# Mutating an antibody Fv against a bacterial monooxygenase

The target was antibiotic biosynthesis monooxygenase from a Rhodospirillaceae bacterium.

Target sequence: MQAAIATLTAKEGAVDDLLAVGQEMAAAVNANEPGCLSYEVFKGEEANTIVFVERYENEAATEAHRNSDHFKTIGARMGPFMAARPAVLRLSDE

Starting Fv, with each chain numbered sequentially: VH: EVQLQQSGVELVRAGSSVKMSCKASGYDVTSYIMNWVKQRPGQGLEWIGYNFPIFNFATYNEKFKGKTTLTVDKSSNTAYMQLRSLTSEDSAVYFCARSDFESPGNEFDYWGQGTTLTVSS VL: DIQMTQIPSSLSASLGDRVSISCRASQDIKNNLNWYQQKPDGTIKLLIYFADDLASGVPSRFSGSGSGTDYSLTISNLEQEDIATYFCQQARGRSFTFGGGTKLEIK

All structures and effects on binding described here were computed predictions, plausible guesses rather than measurements.

## Round 1: VL Gly93→Leu

The predicted change in binding for VL Gly93→Leu was a decrease, so the starting Fv remained the template, the best design so far. In CDR-L3, glycine had grazed target Arg85, whereas leucine made no lasting contact. VH Asn106 gained a hydrogen bond to that arginine, but VL Phe96 left it and VH Phe101 left target Pro86, perhaps outweighing the gain.

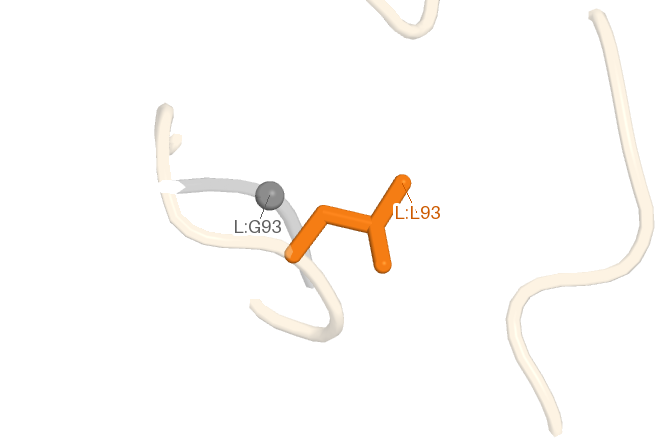
VL Gly93→Leu, with the old residue gray and the new orange; target residues, blue in close-ups, are too distant to appear. Here and below, any dashes link polar atoms that lie close in one sampled model; the text follows the consensus of the predictions, so the two can differ.

## Round 2: VH Ile54→Val and Phe101→Tyr

Bearing VH Ile54→Val and Phe101→Tyr, the Fv was predicted to bind about as strongly, and the template stayed. The smaller valine in CDR-H2 preserved both the packing against target Phe71 and the backbone hydrogen bond with target Ala76. In CDR-H3, tyrosine held on to target Val88 but not Pro86.

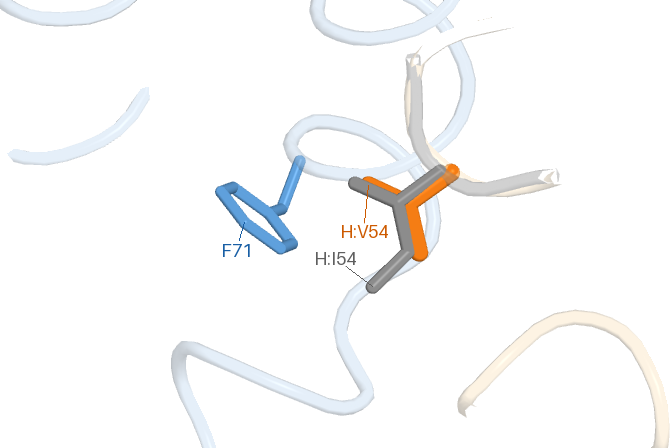
VH Ile54→Val beside target Phe71.

## Round 3: VH Ser31→Thr and Phe101→Lys

Modelling VH Ser31→Thr with Phe101→Lys suggested much poorer binding, and both were discarded. The serine had hydrogen-bonded to target Arg66, Asn67 and Lys72, and the phenylalanine had covered target Pro86 and Val88. The variant could not be placed reliably. Lysine may have been unwelcome near the target's arginines, but neither mutation was tested alone.

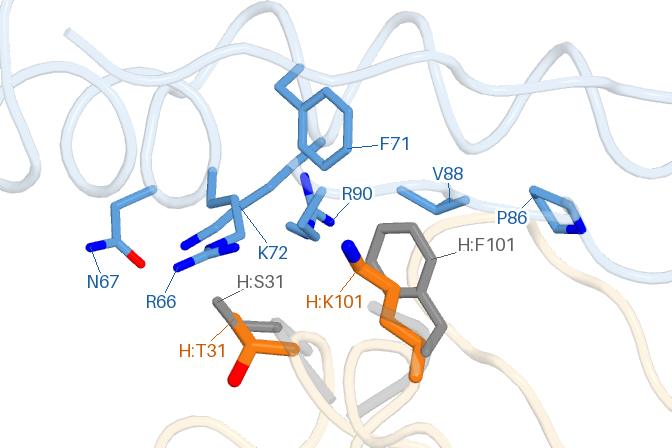
VH Ser31→Thr and Phe101→Lys with target Arg66, Asn67, Lys72, Pro86 and Val88.

## Round 4: VH Phe55→Leu

With VH Phe55→Leu, predicted binding went down sharply, and the template was retained. This CDR-H2 ring had nestled among target Gly75, Met78, Met82 and Pro86, its backbone hydrogen-bonded to target Gly79. No trustworthy complex emerged with leucine, suggesting that the site needed the ring's size or flatness as well as its hydrophobicity.

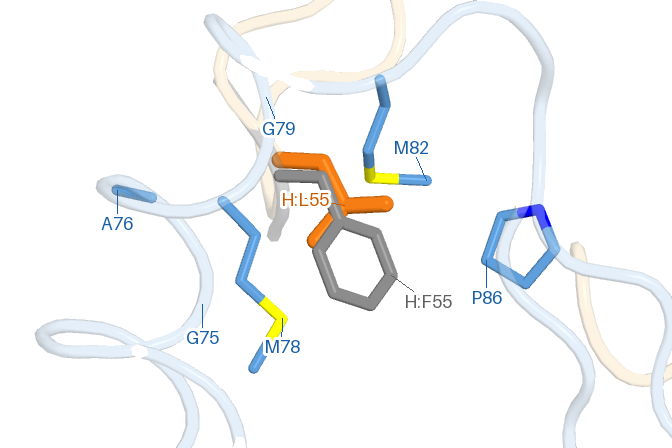
VH Phe55→Leu among target Gly75, Met78, Gly79, Met82 and Pro86.

## Round 5: VH Tyr32→Leu

VH Tyr32→Leu left the Fv on par with the template in predicted binding and was not adopted. Either CDR-H1 side chain only brushed target Arg66. VH Thr30 and Ser31 lost hydrogen bonds, possibly offset by new packing of VH Tyr50 against target Arg85.

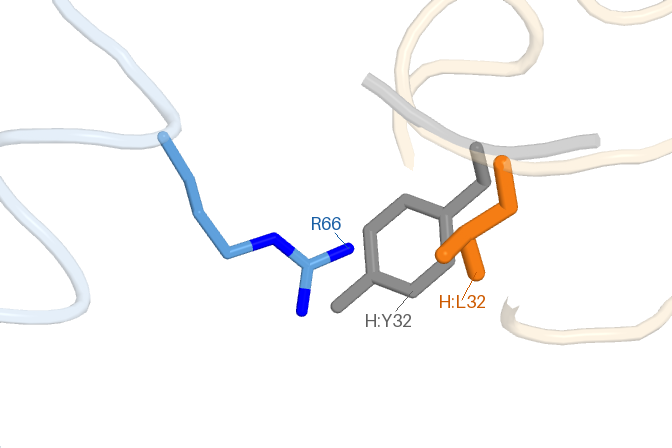
VH Tyr32→Leu near target Arg66.

## Round 6: VH Tyr32→Trp and Phe55→Ser

The variant with VH Tyr32→Trp and Phe55→Ser had far lower computed affinity and was dropped. Its binding position was too uncertain to interpret. Losing the ring beside the target's methionines was a likely cause, given round 4, although the bulky tryptophan could have contributed.

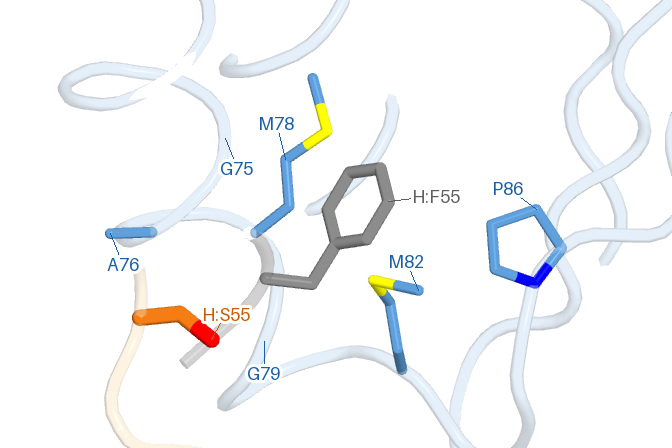
VH Phe55→Ser laid onto the template's pose, with target Gly75, Met78, Met82 and Pro86.

## Round 7: VH Phe108→Met

For VH Phe108→Met, the predicted change in binding was an increase, and this variant became the template. Neither CDR-H3 residue touched the target consistently. However, VH Tyr50 now leaned on target Arg85 and VH Asn106 hydrogen-bonded to it, so the flexible methionine may have helped indirectly by letting the loops resettle.

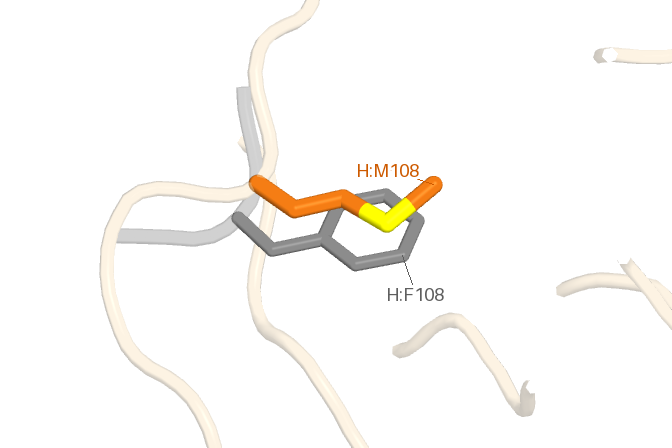
VH Phe108→Met, with no target residue close enough to draw.

## Round 8: VH Thr30→Ile, Ser31→Leu and Ile54→Val

Carrying VH Thr30→Ile, Ser31→Leu and Ile54→Val, the Fv was predicted to bind much more strongly, and all three entered the template. VH Leu31 gave up serine's hydrogen bond to target Lys72, kept the backbone bond to target Arg66, and lay against target Arg66, Asn67, Phe71 and Lys72. VH Val54 added contact with that lysine, while VH Ile30 made no stable contact. Nearby, VH Phe55 reached target Phe71.

Arginine and lysine have long hydrocarbon stems, which here plausibly joined target Phe71 in a patch suited to leucine. Because the mutations came together, none could be credited individually.

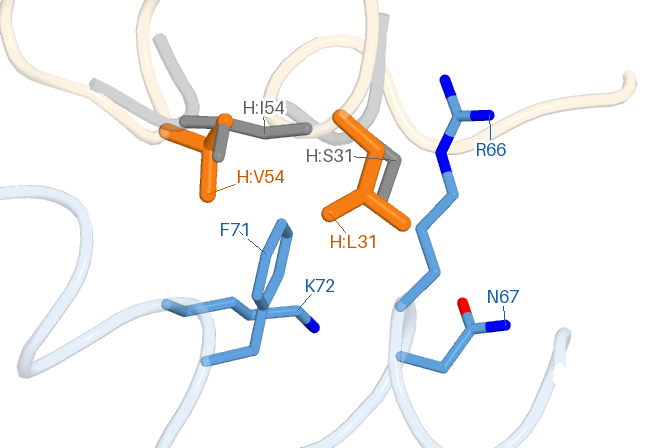
VH Ser31→Leu and Ile54→Val with target Arg66, Asn67, Phe71 and Lys72.

## Round 9: VH Ile33→Arg and Val54→Met

Predictions for VH Ile33→Arg with Val54→Met pointed to far poorer binding, and the pair was rejected. Methionine reproduced valine's contacts. Arginine, however, put a positive charge beside target Arg85, where isoleucine had packed, and VH Asn106 lost its hold on that residue. Repulsion was the likelier explanation, despite new backbone hydrogen bonds from VL Ala91 and Gly93.

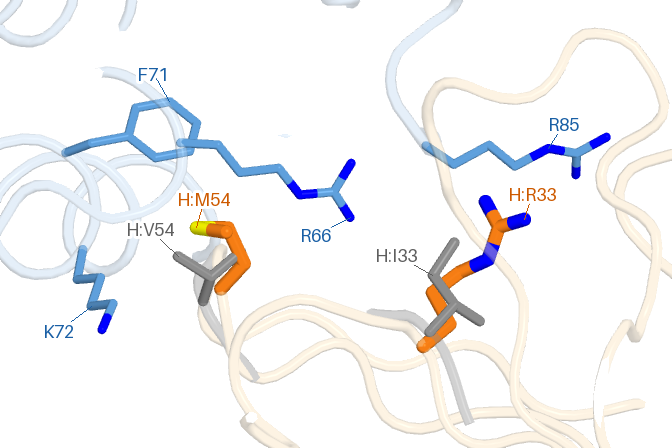
VH Ile33→Arg and Val54→Met with target Arg66, Phe71, Lys72 and Arg85.

## Round 10: VH Pro53→Gln

When VH Pro53→Gln was made, predicted binding stayed roughly put, and the template was unchanged. Neither residue engaged the target from this CDR-H2 position, and new packing between VH Ile30 and target Lys72 brought no evident benefit.

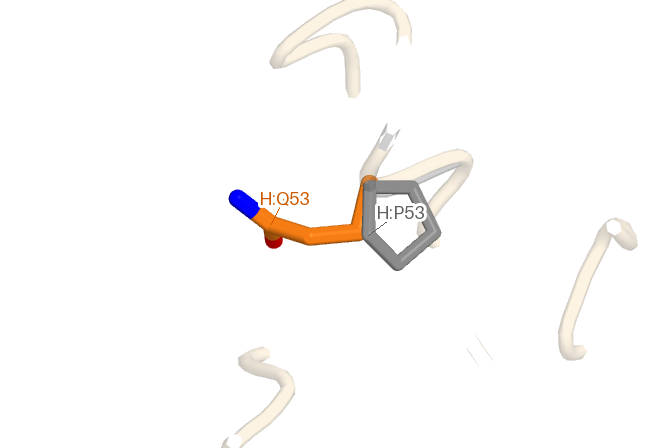
VH Pro53→Gln, with no target residue within drawing range.

## Round 11: VH Tyr50→Asn

In expected binding, VH Tyr50→Asn made the Fv comparable to the template, and it was not kept. The shorter asparagine lost tyrosine's contact with target Arg85, and VH Ile33 and Asn106 also lost interactions there. VH Phe57 and VL Ala91 picked up the arginine, perhaps compensating.

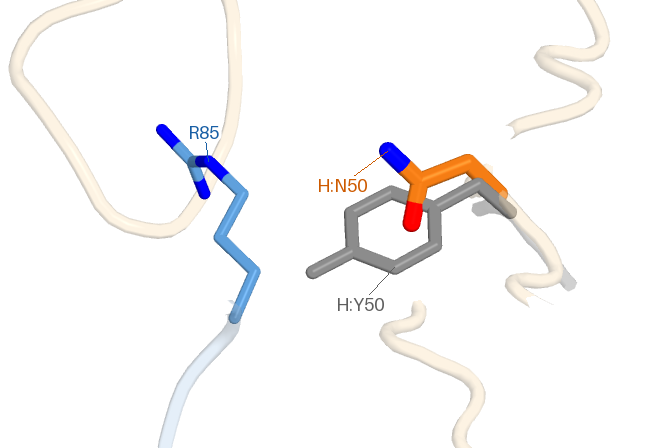
VH Tyr50→Asn near target Arg85.

## Round 12: VH Val54→Phe and Phe57→Ile

Modelled affinity with VH Val54→Phe and Phe57→Ile was far lower than the template's, so neither went forward. The new ring spread over target Phe71, Lys72, Gly75 and Ala76 but lacked valine's backbone hydrogen bond. Isoleucine retained target Met82 and Ala84 while losing Ala83, and the salt bridge from VH Asp28 to target Lys72 broke. Bulk at VH position 54 may have displaced the loops, though its effect was not isolated.

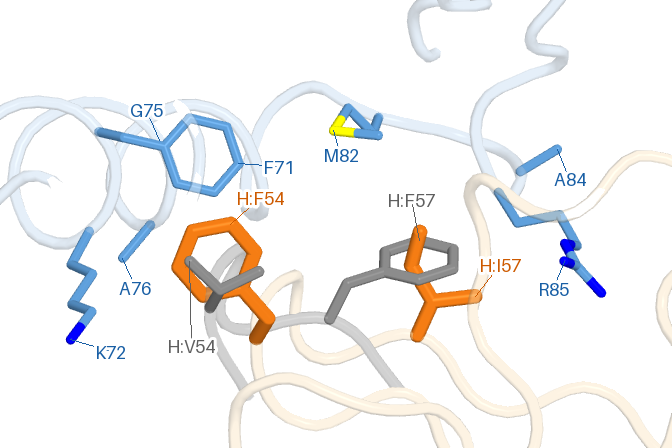
VH Val54→Phe and Phe57→Ile with target Phe71, Lys72, Ala76, Met82 and Ala84.

## Round 13: VH Phe57→Val and Phe101→Trp

The computed effect of VH Phe57→Val with Phe101→Trp was a decrease in binding, and the template stood. Valine touched target Gly79 instead of the loop from Met82 to Ala84. Tryptophan kept target Pro86 and Val88 but traded Arg66 for Phe71. Either the lost loop coverage or the larger ring could have been responsible.

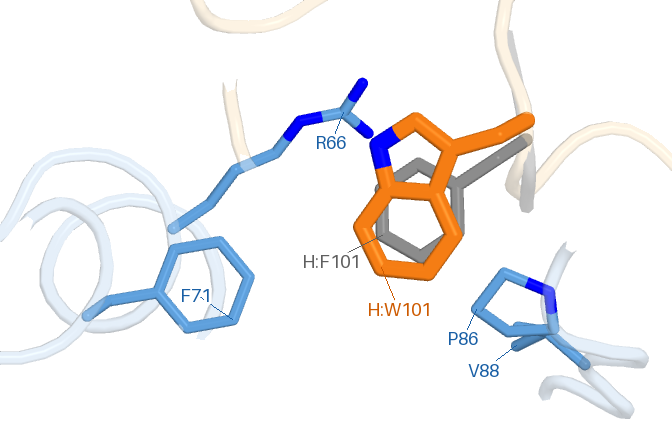
VH Phe101→Trp with target Arg66, Phe71, Pro86 and Val88.

## Round 14: VH Val29→Ile and VL Asp53→Asn

With VH Val29→Ile and VL Asp53→Asn, the Fv bound with essentially unchanged predicted strength, and neither was adopted. Both were conservative changes at positions without lasting target contact before or after.

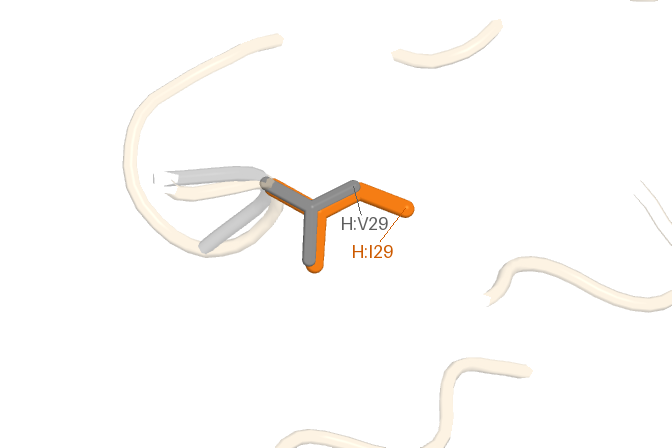
VH Val29→Ile, with no target residue near enough to show.

## Round 15: VH Ile33→Phe and Phe52→Leu

Modelling VH Ile33→Phe with Phe52→Leu suggested better binding, and both joined the template. Like isoleucine, VH Phe33 rested against target Arg85, but an aromatic face can also attract a cation. VH Leu52 gave up the old ring's contact with target Pro86. Elsewhere, VH Phe57 exchanged target Ala83 for Arg85, and VH Phe55 lost target Met78. More aromatic surroundings for the arginine may have helped, but the two mutations were not separated.

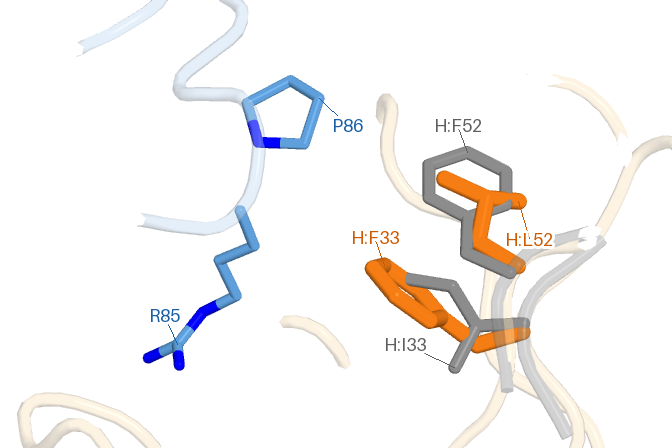
VH Ile33→Phe and Phe52→Leu with target Arg85 and Pro86.

## Round 16: VH Tyr50→Lys, Phe57→Leu and Asp100→Glu

On making VH Tyr50→Lys, Phe57→Leu and Asp100→Glu, predicted binding fell steeply, and all were discarded. Both rings had flanked target Arg85, and the aspartate had formed a salt bridge with target Arg66. Lysine might have repelled target Arg85, but without a dependable model of this complex the cause remained open.

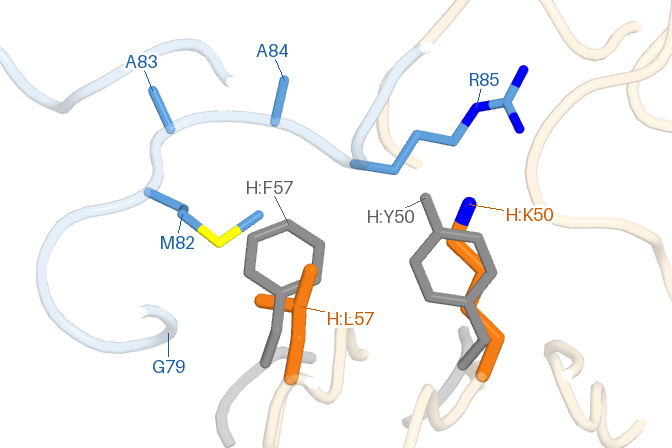
VH Tyr50→Lys and Phe57→Leu with target Met82, Ala84 and Arg85.

## Round 17: VL Arg92→Asp

VL Arg92→Asp left predicted binding level with the template and was not retained. Both CDR-L3 residues only skimmed target Arg85, perhaps too loosely for the charge reversal to matter.

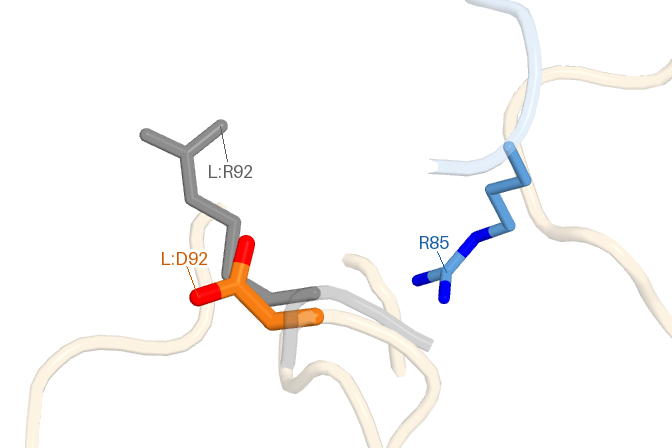
VL Arg92→Asp near target Arg85.

## The resulting Fv and what the predictions favored

The best design came from round 15 and was predicted to bind far better than the start. It carried VH Thr30→Ile, Ser31→Leu, Ile33→Phe, Phe52→Leu, Ile54→Val and Phe108→Met, with VL unchanged.

Final sequence: VH: EVQLQQSGVELVRAGSSVKMSCKASGYDVILYFMNWVKQRPGQGLEWIGYNLPVFNFATYNEKFKGKTTLTVDKSSNTAYMQLRSLTSEDSAVYFCARSDFESPGNEMDYWGQGTTLTVSS VL: DIQMTQIPSSLSASLGDRVSISCRASQDIKNNLNWYQQKPDGTIKLLIYFADDLASGVPSRFSGSGSGTDYSLTISNLEQEDIATYFCQQARGRSFTFGGGTKLEIK

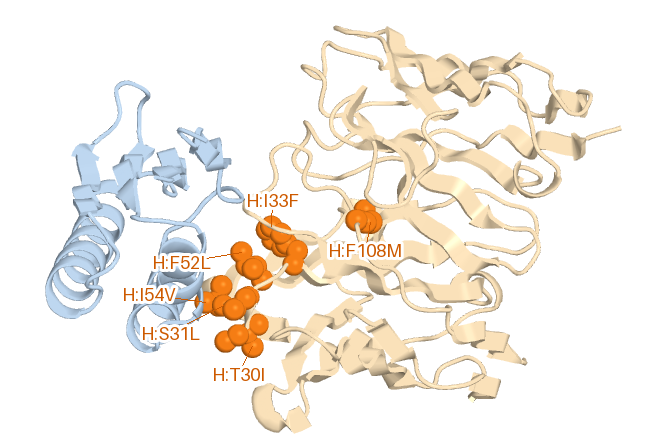
The whole final complex, with the target pale blue, the Fv pale orange and the mutated side chains as orange spheres.

Along the target's helical surface, the predictions favored fitted hydrophobic side chains: leucine at VH 31 and a compact valine at VH 54 against target Phe71 and Lys72, and phenylalanine at VH 55, where even leucine was very costly. Along the target loop from Met82 to Pro86, they favored rings at VH 33, 57 and 101, although those positions were only changed in combinations. VH Asp28, Asp100 and Glu102 supplied acidic partners for target Lys72, Arg66 and Arg90. Methionine at VH 108 was favored without direct contact, while VH 32, 50 and 53 and VL 92 each tolerated a replacement.

The predictions disfavored leucine in place of VL Gly93, along with variants that enlarged VH 54, removed the ring at VH 55 or 57, or placed positive charge at VH 33, 50 or 101, facing this arginine-rich surface.